# Nanobody mutations at the interface with a Polynucleobacter protein

The target was a carboxypeptidase regulatory-like domain-containing protein from Polynucleobacter.

Target sequence: MKRYIVGLYLALMPLLSMAQLPPLQVSNEIRFIEGGVGLSESNAIEMEAKHWPVLLEFSQTNANKSEWVSNIVLLLKDANGVQLLSRQVDGPLILLDLKPGKYSSEATFGNQKLVNSFYVKNGEHKKININWK

Starting nanobody binder, numbered sequentially along the chain: DVQLQESGGGSVQAGGSLTLSCTASGLVFSINYMGWYRQAPGKERELIATISRDGSTSYKDSVQGRFIITRDNTGDNTKSTVTLQMNRLKPEDTAVYYCNTWSFYPRKDTWGQGTRVTVSS

Here is the predicted structure of the unmutated complex.
């Protein structure tokens, strides 16, 4: 009995980086990953965002507390007004592979539409929170 | 700036296994994703598995649980190798499989020449 206990070592095994992301999708040559339903998925997306050009995050503020929201209808356009993405986002988070340049987003939550303009710089990893009050 | 070498295709009976390999060389430090697309006859090319620089994976539903993408974590910064272990193969997995790499900065997409996989019933 005691011989087995003495031989036991706490090995620091490296965690396998086998976290699973939602599927990578393509629309009009824009690669994107959407999701963030549940803690494991949202953590994976937020870790991956450190490498992506853009993360959009959707939230609503009630009584001075912000919470993630989903079922956002997102329309994304480039500087020339060309539609790049038009979809209902599956979750509160979407990673976007956008080249450097200026973009506009129209995000609708329920009956409320918000319009944002933003710029992507070369080498930037930008997080943009779209928040409904 | 990135060159891809694919291997591992062939013919197998349904229920069998194959392993595909893809080695990227050249400017590999800029690669953000490596992965596999496939194209069956008369179908559009589809993305089936990816692995990020940090080792995060994603799979199309039709291969989830049967296919496993892994990345070689050796310290050789001049090459990056991924493998696709394909288990419990079905006739509908018959396709040409393409290795693909993707980078954000610089924005670049590189494709392998394709590897034929045939699964007979």
């Amino acid at each position: 009995m005691k011989r087995y206990i003495v031989g036991l070592y706490l090995a620091l095994m490296p965690l396998l980086s086998m976290a699973q992301l939602p599927p990578l999708q393509v629309s009009n040559e824009i690669r994107f990953i959407e999701g963030g339903v549940g803690l494991s998925e949202s953590n994976a997306i937020e870790m991956e965002a450190k490498h992506w050009p853009v993360l959009l995050e959707f939230s609503q503020t009630n009584a001075n507390k912000s919470e993630w929201v989903s079922n956002i209808v997102l329309l994304l356009k480039d500087a020339n007004g060309v539609q790049l993405l038009s979809r209902q986002v599956d979750g509160p988070l979407i990673l976007l592979d956008l080249k450097p340049g200026k973009y506009s987003s129209e995000a609708t939550f329920g009956n409320q539409k918000l319009v944002n303009s933003f710029y992507v710089k070369n080498g930037e990893h930008k997080k943009i929170n779209i928040n409904w009050k | 700036d990135v060159q891809l070498q694919e291997s591992g295709g062939g013919s197998v009976q349904a229920g069998g296994s194959l392993t595909l390999s893809c080695t990227a060389s050249g400017l590999v430090f800029s690669i953000n994703y490596m992965g596999w697309y496939r194209q069956a006859p008369g179908k559009e090319r589809e993305l089936i598995a990816t692995i990020s620089r940090d080792g995060s994976t994603s799979y199309k539903d039709s291969v989830q649980g049967r296919f496993i993408i892994t990345r070689d974590n050796t310290g050789d910064n001049t090459k990056s190798t991924v493998t696709l272990q394909m288990n419990r193969l079905k006739p509908e997995d018959t396709a040409v499989y393409y290795c693909n790499t993707w980078s954000f900065y610089p924005r670049k997409d590189t494709w392998g020449q394709g590897t034929r996989v045939t699964v007979s019933s």

All structures and binding effects described here, however plausible, were computed rather than measured.

## CDR2 and neighboring contacts

The S58V design was compared with the starting binder, and its predicted binding was weaker. Binder S58, in CDR2, had only grazed the target loop from Q20 to L24. Valine packed against target P23, but binder S56 lost its packing on target L21, so the new contact may have come at a neighbor's expense. The mutation was not kept.

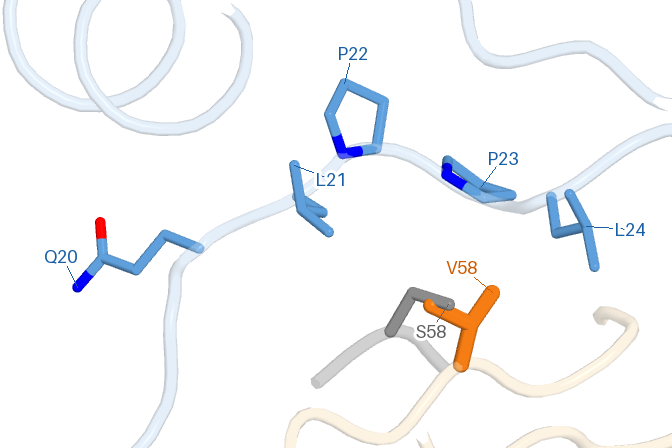
S58V beside target Q20 to L24, with the old side chain in gray, the new one in orange and target residues in blue. Throughout, dashed lines are the polar contacts of just the one model drawn; only those that persist from model to model count as bonds in the text.

With D54S and F104Y together, the binder's affinity was predicted to fall sharply. Binder D54, in CDR2, had hydrogen-bonded to target H51 while lying near the like charge of target E48. Binder F104, in CDR3, had rested against target H51, W52, P53 and D97. The variant could not be placed reliably on the target, leaving the two effects unresolved, and both mutations were dropped.

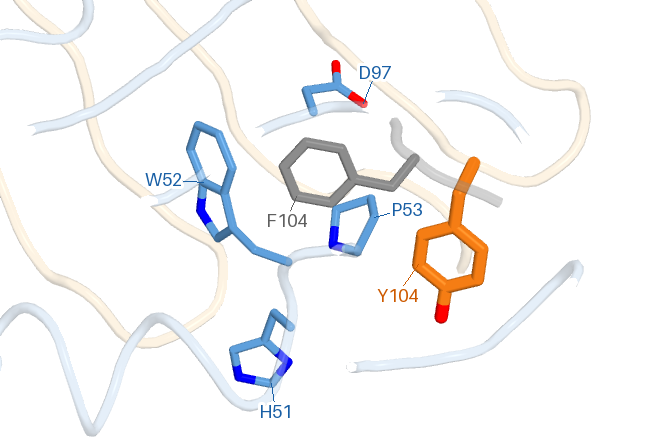
F104Y, superimposed on the earlier design's pose, with target H51, W52, P53 and D97.

The S56A design was predicted to bind more strongly than the starting binder. Both serine and alanine at this CDR2 position packed against target L21, so the contacts alone did not explain the gain. A methyl group may suit the leucine surface better than a hydroxyl, which is costly to bury without a partner. This became the best design so far.

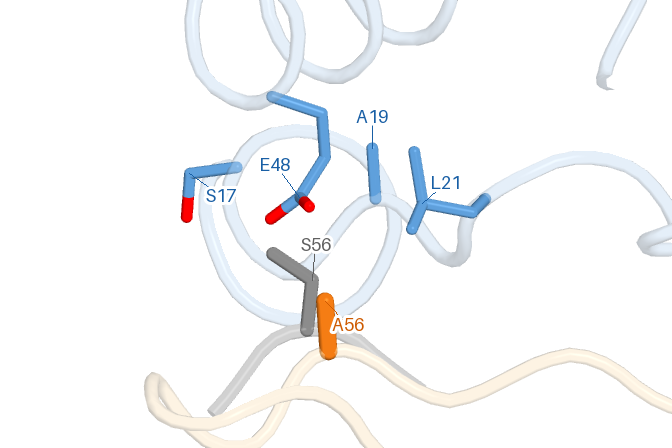
S56A with target S17, A19, L21 and E48.

G55A was computed to be neutral for binding. Binder G55, in CDR2, had no consistent target contact, and alanine only brushed target M18 and A19, while binder R107 lost its packing on target D97. The added methyl apparently had little to engage, and glycine was retained.

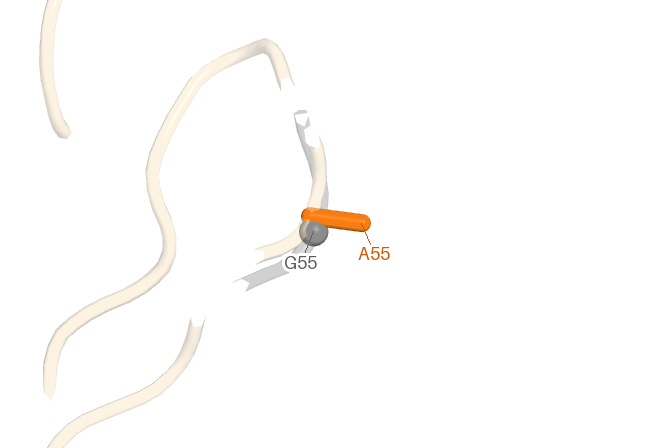
G55A, with no target residue near enough to be shown.

## The CDR3 aromatic pair and the CDR2 strand

The design combining F104Y and Y105T was compared with the best design so far, and its predicted binding was far weaker. Next to binder F104, the ring of binder Y105 had lain against target P53 and N122 to H125 and hydrogen-bonded to the backbone of target E124. Threonine is probably too short to cover that surface, but no dependable binding arrangement emerged and neither mutation could be singled out. Both were discarded.

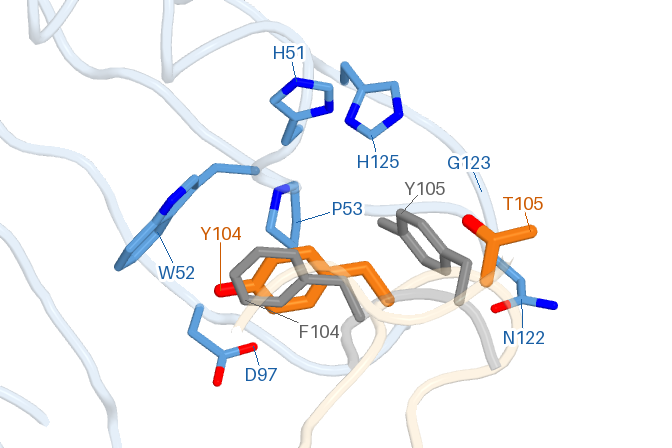
F104Y and Y105T with target H51, W52, P53, D97, N122, G123 and H125.

With T57V, affinity was expected to hold about steady. Binder T57 had made a main-chain hydrogen bond with target L21. Valine kept it, added another with target A19 and packed against target M18 and Q20, while binder A56 also reached target A19. However, binder Y33 lost contact with target L24, and binder S58 with target P23. The gains and losses may have canceled, and the mutation was not adopted.

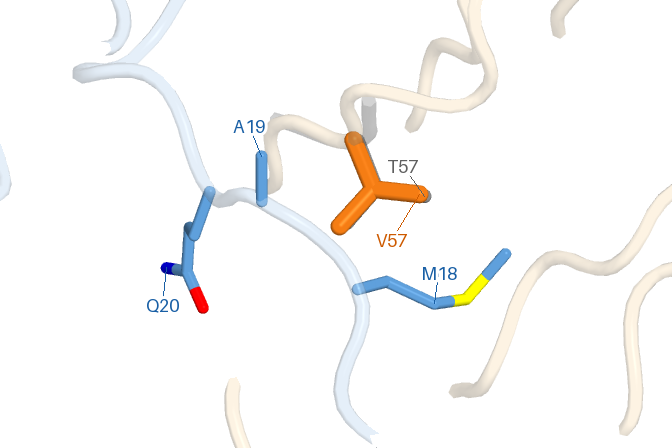
T57V with target M18, A19 and Q20.

The design carrying A56G and Y105F was predicted to bind more weakly than the best design so far. Glycine gave up the packing on target L21 and only skimmed target A19. Phenylalanine kept most of the tyrosine's packing but, lacking a hydroxyl, lost the hydrogen bond to target E124. Binder R107 also lost its packing and backbone hydrogen bond with target D97 and came near the positive charge of target R31. Either mutation could have been responsible, and neither was kept.

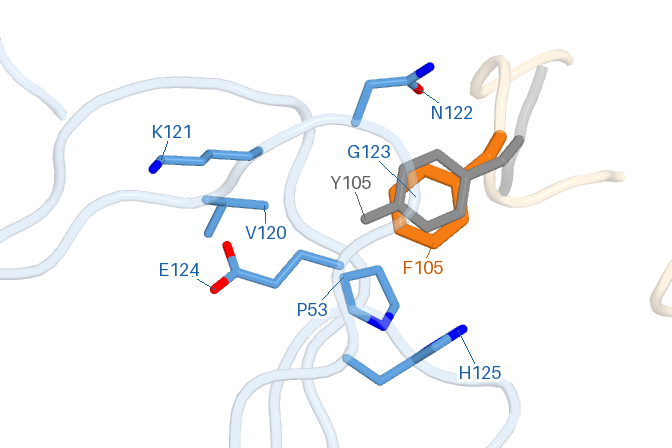
Y105F with target P53 and V120 to H125.

F104Y alone was computed to be highly unfavorable for binding. Tyrosine touched the same target residues as phenylalanine: H51, W52, P53 and D97. Elsewhere, binder Y33 lost target L24, binder S58 lost target L21, and binder R107 lost its hydrogen bond to the backbone of target D97. The site may accommodate an extra hydroxyl poorly, which could also account for both earlier designs containing F104Y. Phenylalanine was retained.

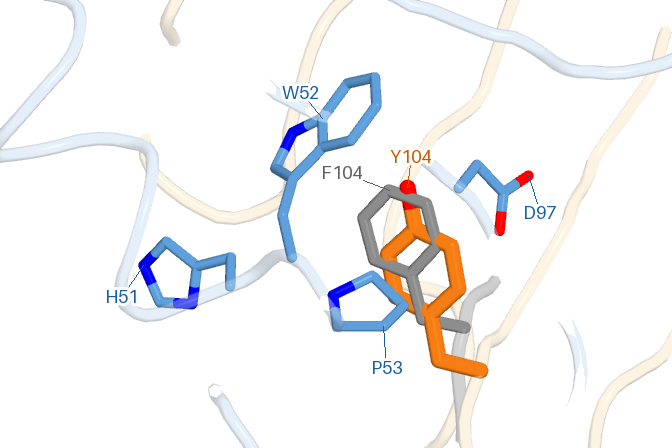
F104Y with target H51, W52, P53 and D97.

S58V was then assessed in the binder carrying S56A, and its predicted binding was stronger than that of the best design so far. Binder S58 had packed on target L21 and P23, and valine extended this nonpolar contact to target L24. Binder A56 gained packing on target E48, and binder W102 on target W52. Binder Y33 lost target L24, and binder R107 switched its backbone partner from target D97 to E29. Because S58V had lowered predicted binding beside S56, its benefit appeared to depend on alanine at binder position 56. It was carried forward.

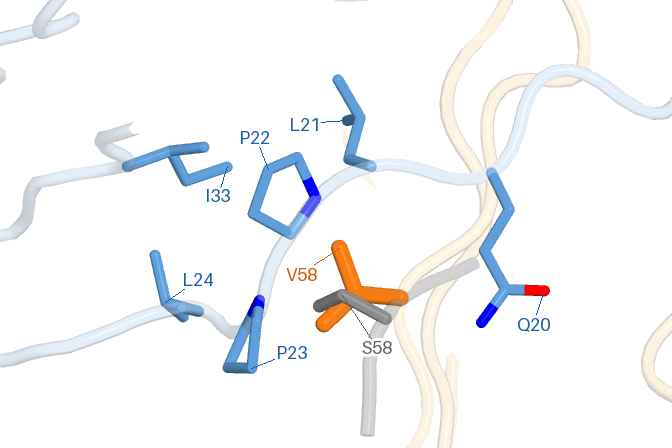
S58V with target Q20 to L24 and I33.

With F104R, affinity was predicted to drop steeply. Binder F104 had supplied a flat, nonpolar face to target H51, W52, P53 and D97, and the arginine variant had no reliable placement. A flexible, charged side chain presumably could not replace that ring, even with an aspartate nearby. The mutation was set aside.

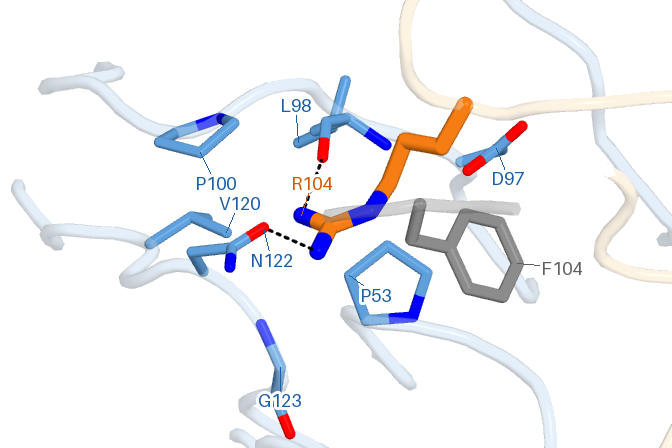
F104R with target P53, D97, L98, P100, V120, N122 and G123.

## CDR1 and CDR2

The S30R design was predicted to bind about as strongly as the best design so far. Neither serine nor arginine at this CDR1 position made lasting contact with the target, which probably explained the indifference. Binder R107 regained its hydrogen bond to the backbone of target D97 without an evident benefit. Serine was retained.

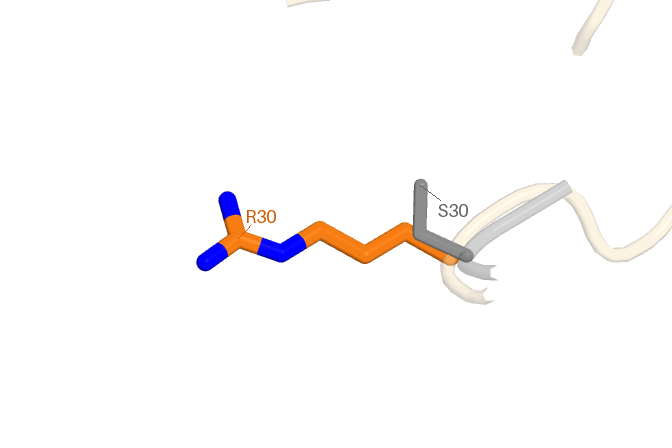
S30R, with no target residue within the view.

N32D together with T57V was computed to be favorable for binding. At binder position 32, in CDR1, aspartate made only marginal contact with target H51, as asparagine had. Binder V57 kept the main-chain hydrogen bonds to target A19 and L21 and added packing on target M18 and Q20. That packing was the visible gain, but T57V alone had been neutral before V58 was present, and N32D was not tested alone, so the credit could not be assigned. Both mutations entered the best design so far.

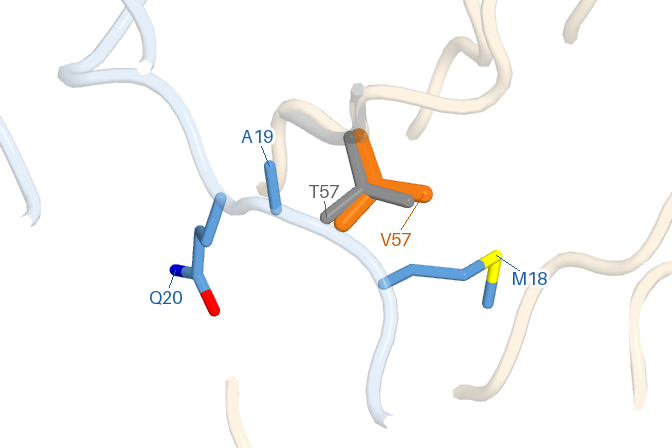
T57V with target M18, A19 and Q20.

The design with Y33W and A56V was compared with the best design so far, and its predicted binding was much weaker. Binder Y33, in CDR1, had packed on target L21 and W52 and hydrogen-bonded to target E48 and W52. Tryptophan still engaged L21 and E48 but lost W52. Binder A56 had touched target A19, L21 and E48, whereas valine touched only L21. Binder S52 also lost its hydrogen bond to target E48, and binder V57 lost its contacts with target M18 and A19. Two larger side chains may have crowded the area around target L21, and both were dropped.

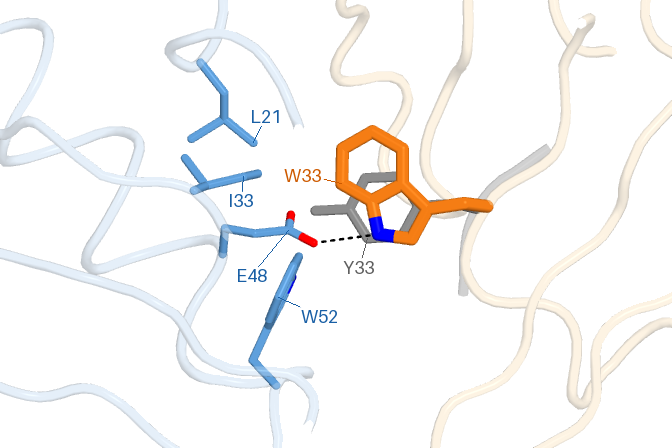
Y33W with target L21, I33, E48 and W52.

## Contacts across the three loops

With R107I, affinity was expected to fall greatly. Binder R107, in CDR3, had formed a salt bridge and a backbone hydrogen bond with target D97 and had lain against target K99. Isoleucine can supply neither polar interaction, which may be why no convincing complex was obtained. Arginine was retained.

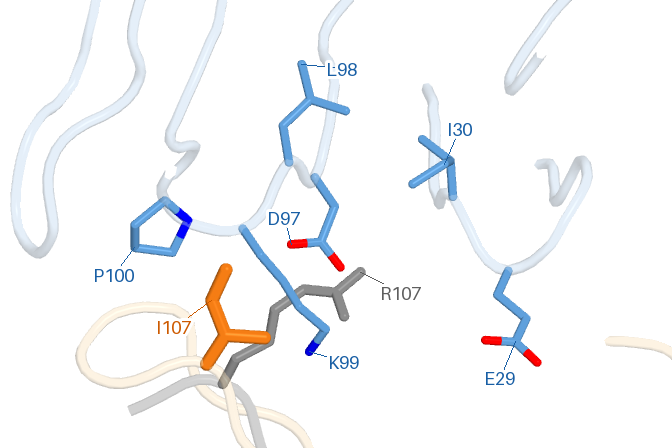
R107I with target E29, I30 and D97 to P100.

The V57I design was predicted to bind about as well as the best design so far. Isoleucine preserved the main-chain hydrogen bonds to target A19 and L21 but lost valine's packing on target M18 and Q20. This suggested that the backbone pairing mattered more here than the side-chain packing. Valine stayed in place.

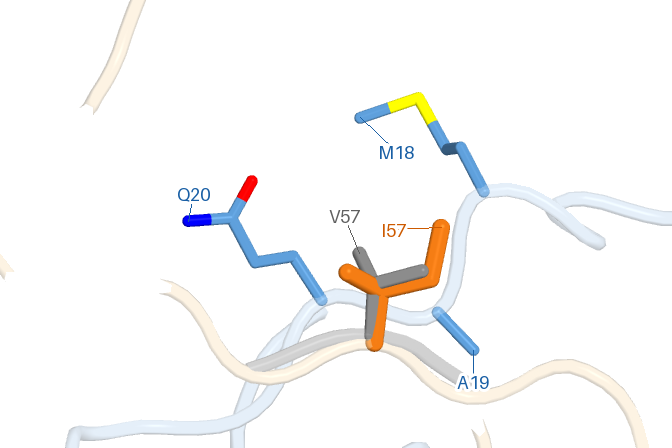
V57I with target M18, A19 and Q20.

Y33A was computed to be strongly unfavorable for binding. Alanine made no consistent target contact, forfeiting the packing on target L21 and W52 and the hydrogen bonds to target E48 and W52. Binder A56 also lost target E48, and binder W102 lost target L24. Binder D54 no longer sat near the like charge of target E48, but any relief was apparently outweighed. The mutation was not kept.

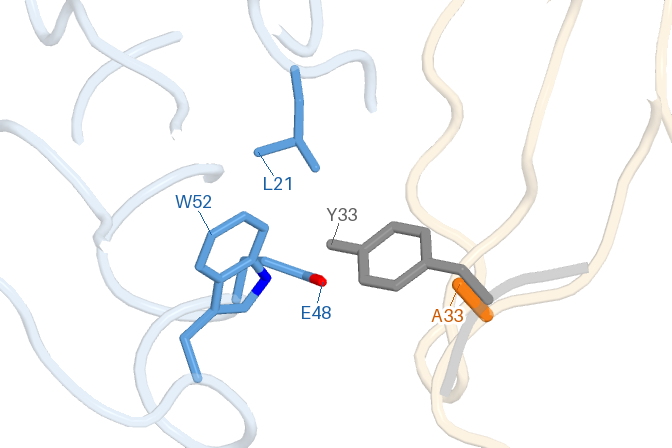
Y33A with target L21, E48 and W52.

The design combining F104L and Y105L was compared with the best design so far, and its predicted binding was far weaker. Binder L104 touched the same target residues as phenylalanine. Binder L105 gained target H51 and W52 but lost target N122 and the hydrogen bond to target E124. The whole binder shifted: its Y33 traded target L21 for L24 and lost both hydrogen bonds, its L47 reached target V26, and its R107 approached the like charge of target R31. Hydrophobicity without the two rings seemed insufficient to hold the orientation, and neither mutation was kept.

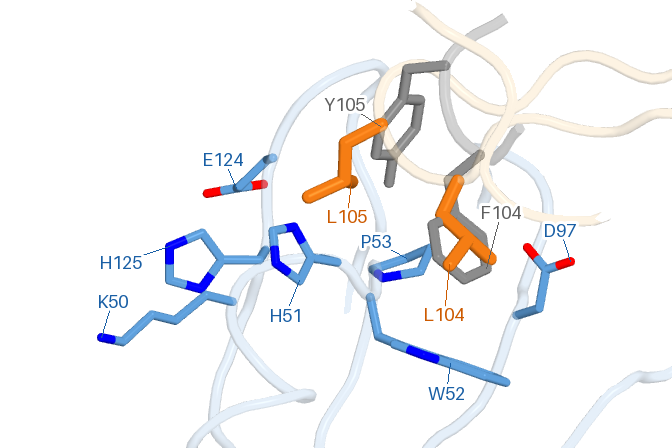
F104L and Y105L with target K50 to P53, D97, E124 and H125.

## The interface as a whole

The best design overall carried N32D, S56A, T57V and S58V. It was predicted to bind far better than the starting binder, with a confidently modelled interface.

Final binder sequence: DVQLQESGGGSVQAGGSLTLSCTASGLVFSIDYMGWYRQAPGKERELIATISRDGAVVYKDSVQGRFIITRDNTGDNTKSTVTLQMNRLKPEDTAVYYCNTWSFYPRKDTWGQGTRVTVSS

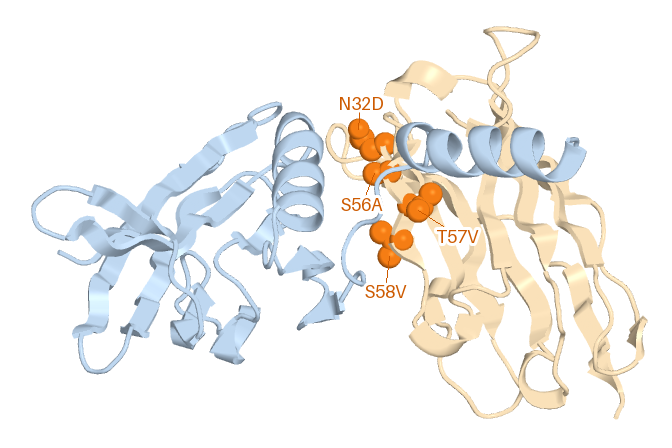
The final complex, with the target in pale blue, the binder in pale orange and side chains differing from the start as orange spheres.

Along the target loop from M18 to L24, the predictions favored a compact, nonpolar CDR2 surface: alanine at binder position 56, valine at 58 alongside that alanine, and valine or isoleucine at 57, whose main chain paired with target A19 and L21. Binder positions 30 and 55 had little contact and gained nothing from the substitutions tried, while the contribution of binder D32 remained uncertain.

Elsewhere, the predictions favored keeping binder Y33 to link target L21, E48 and W52, binder F104 against target H51 to P53, and binder R107 paired with target D97. Binder Y105, spanning target P53 and N122 to H125, also appeared worth preserving, although it was changed only in combinations. The changes to avoid, by these predictions, were a hydroxyl or positive charge at binder position 104, leucines in place of both CDR3 rings, removal of the ring at 33, added bulk at 33 and 56 together, and a nonpolar replacement for R107.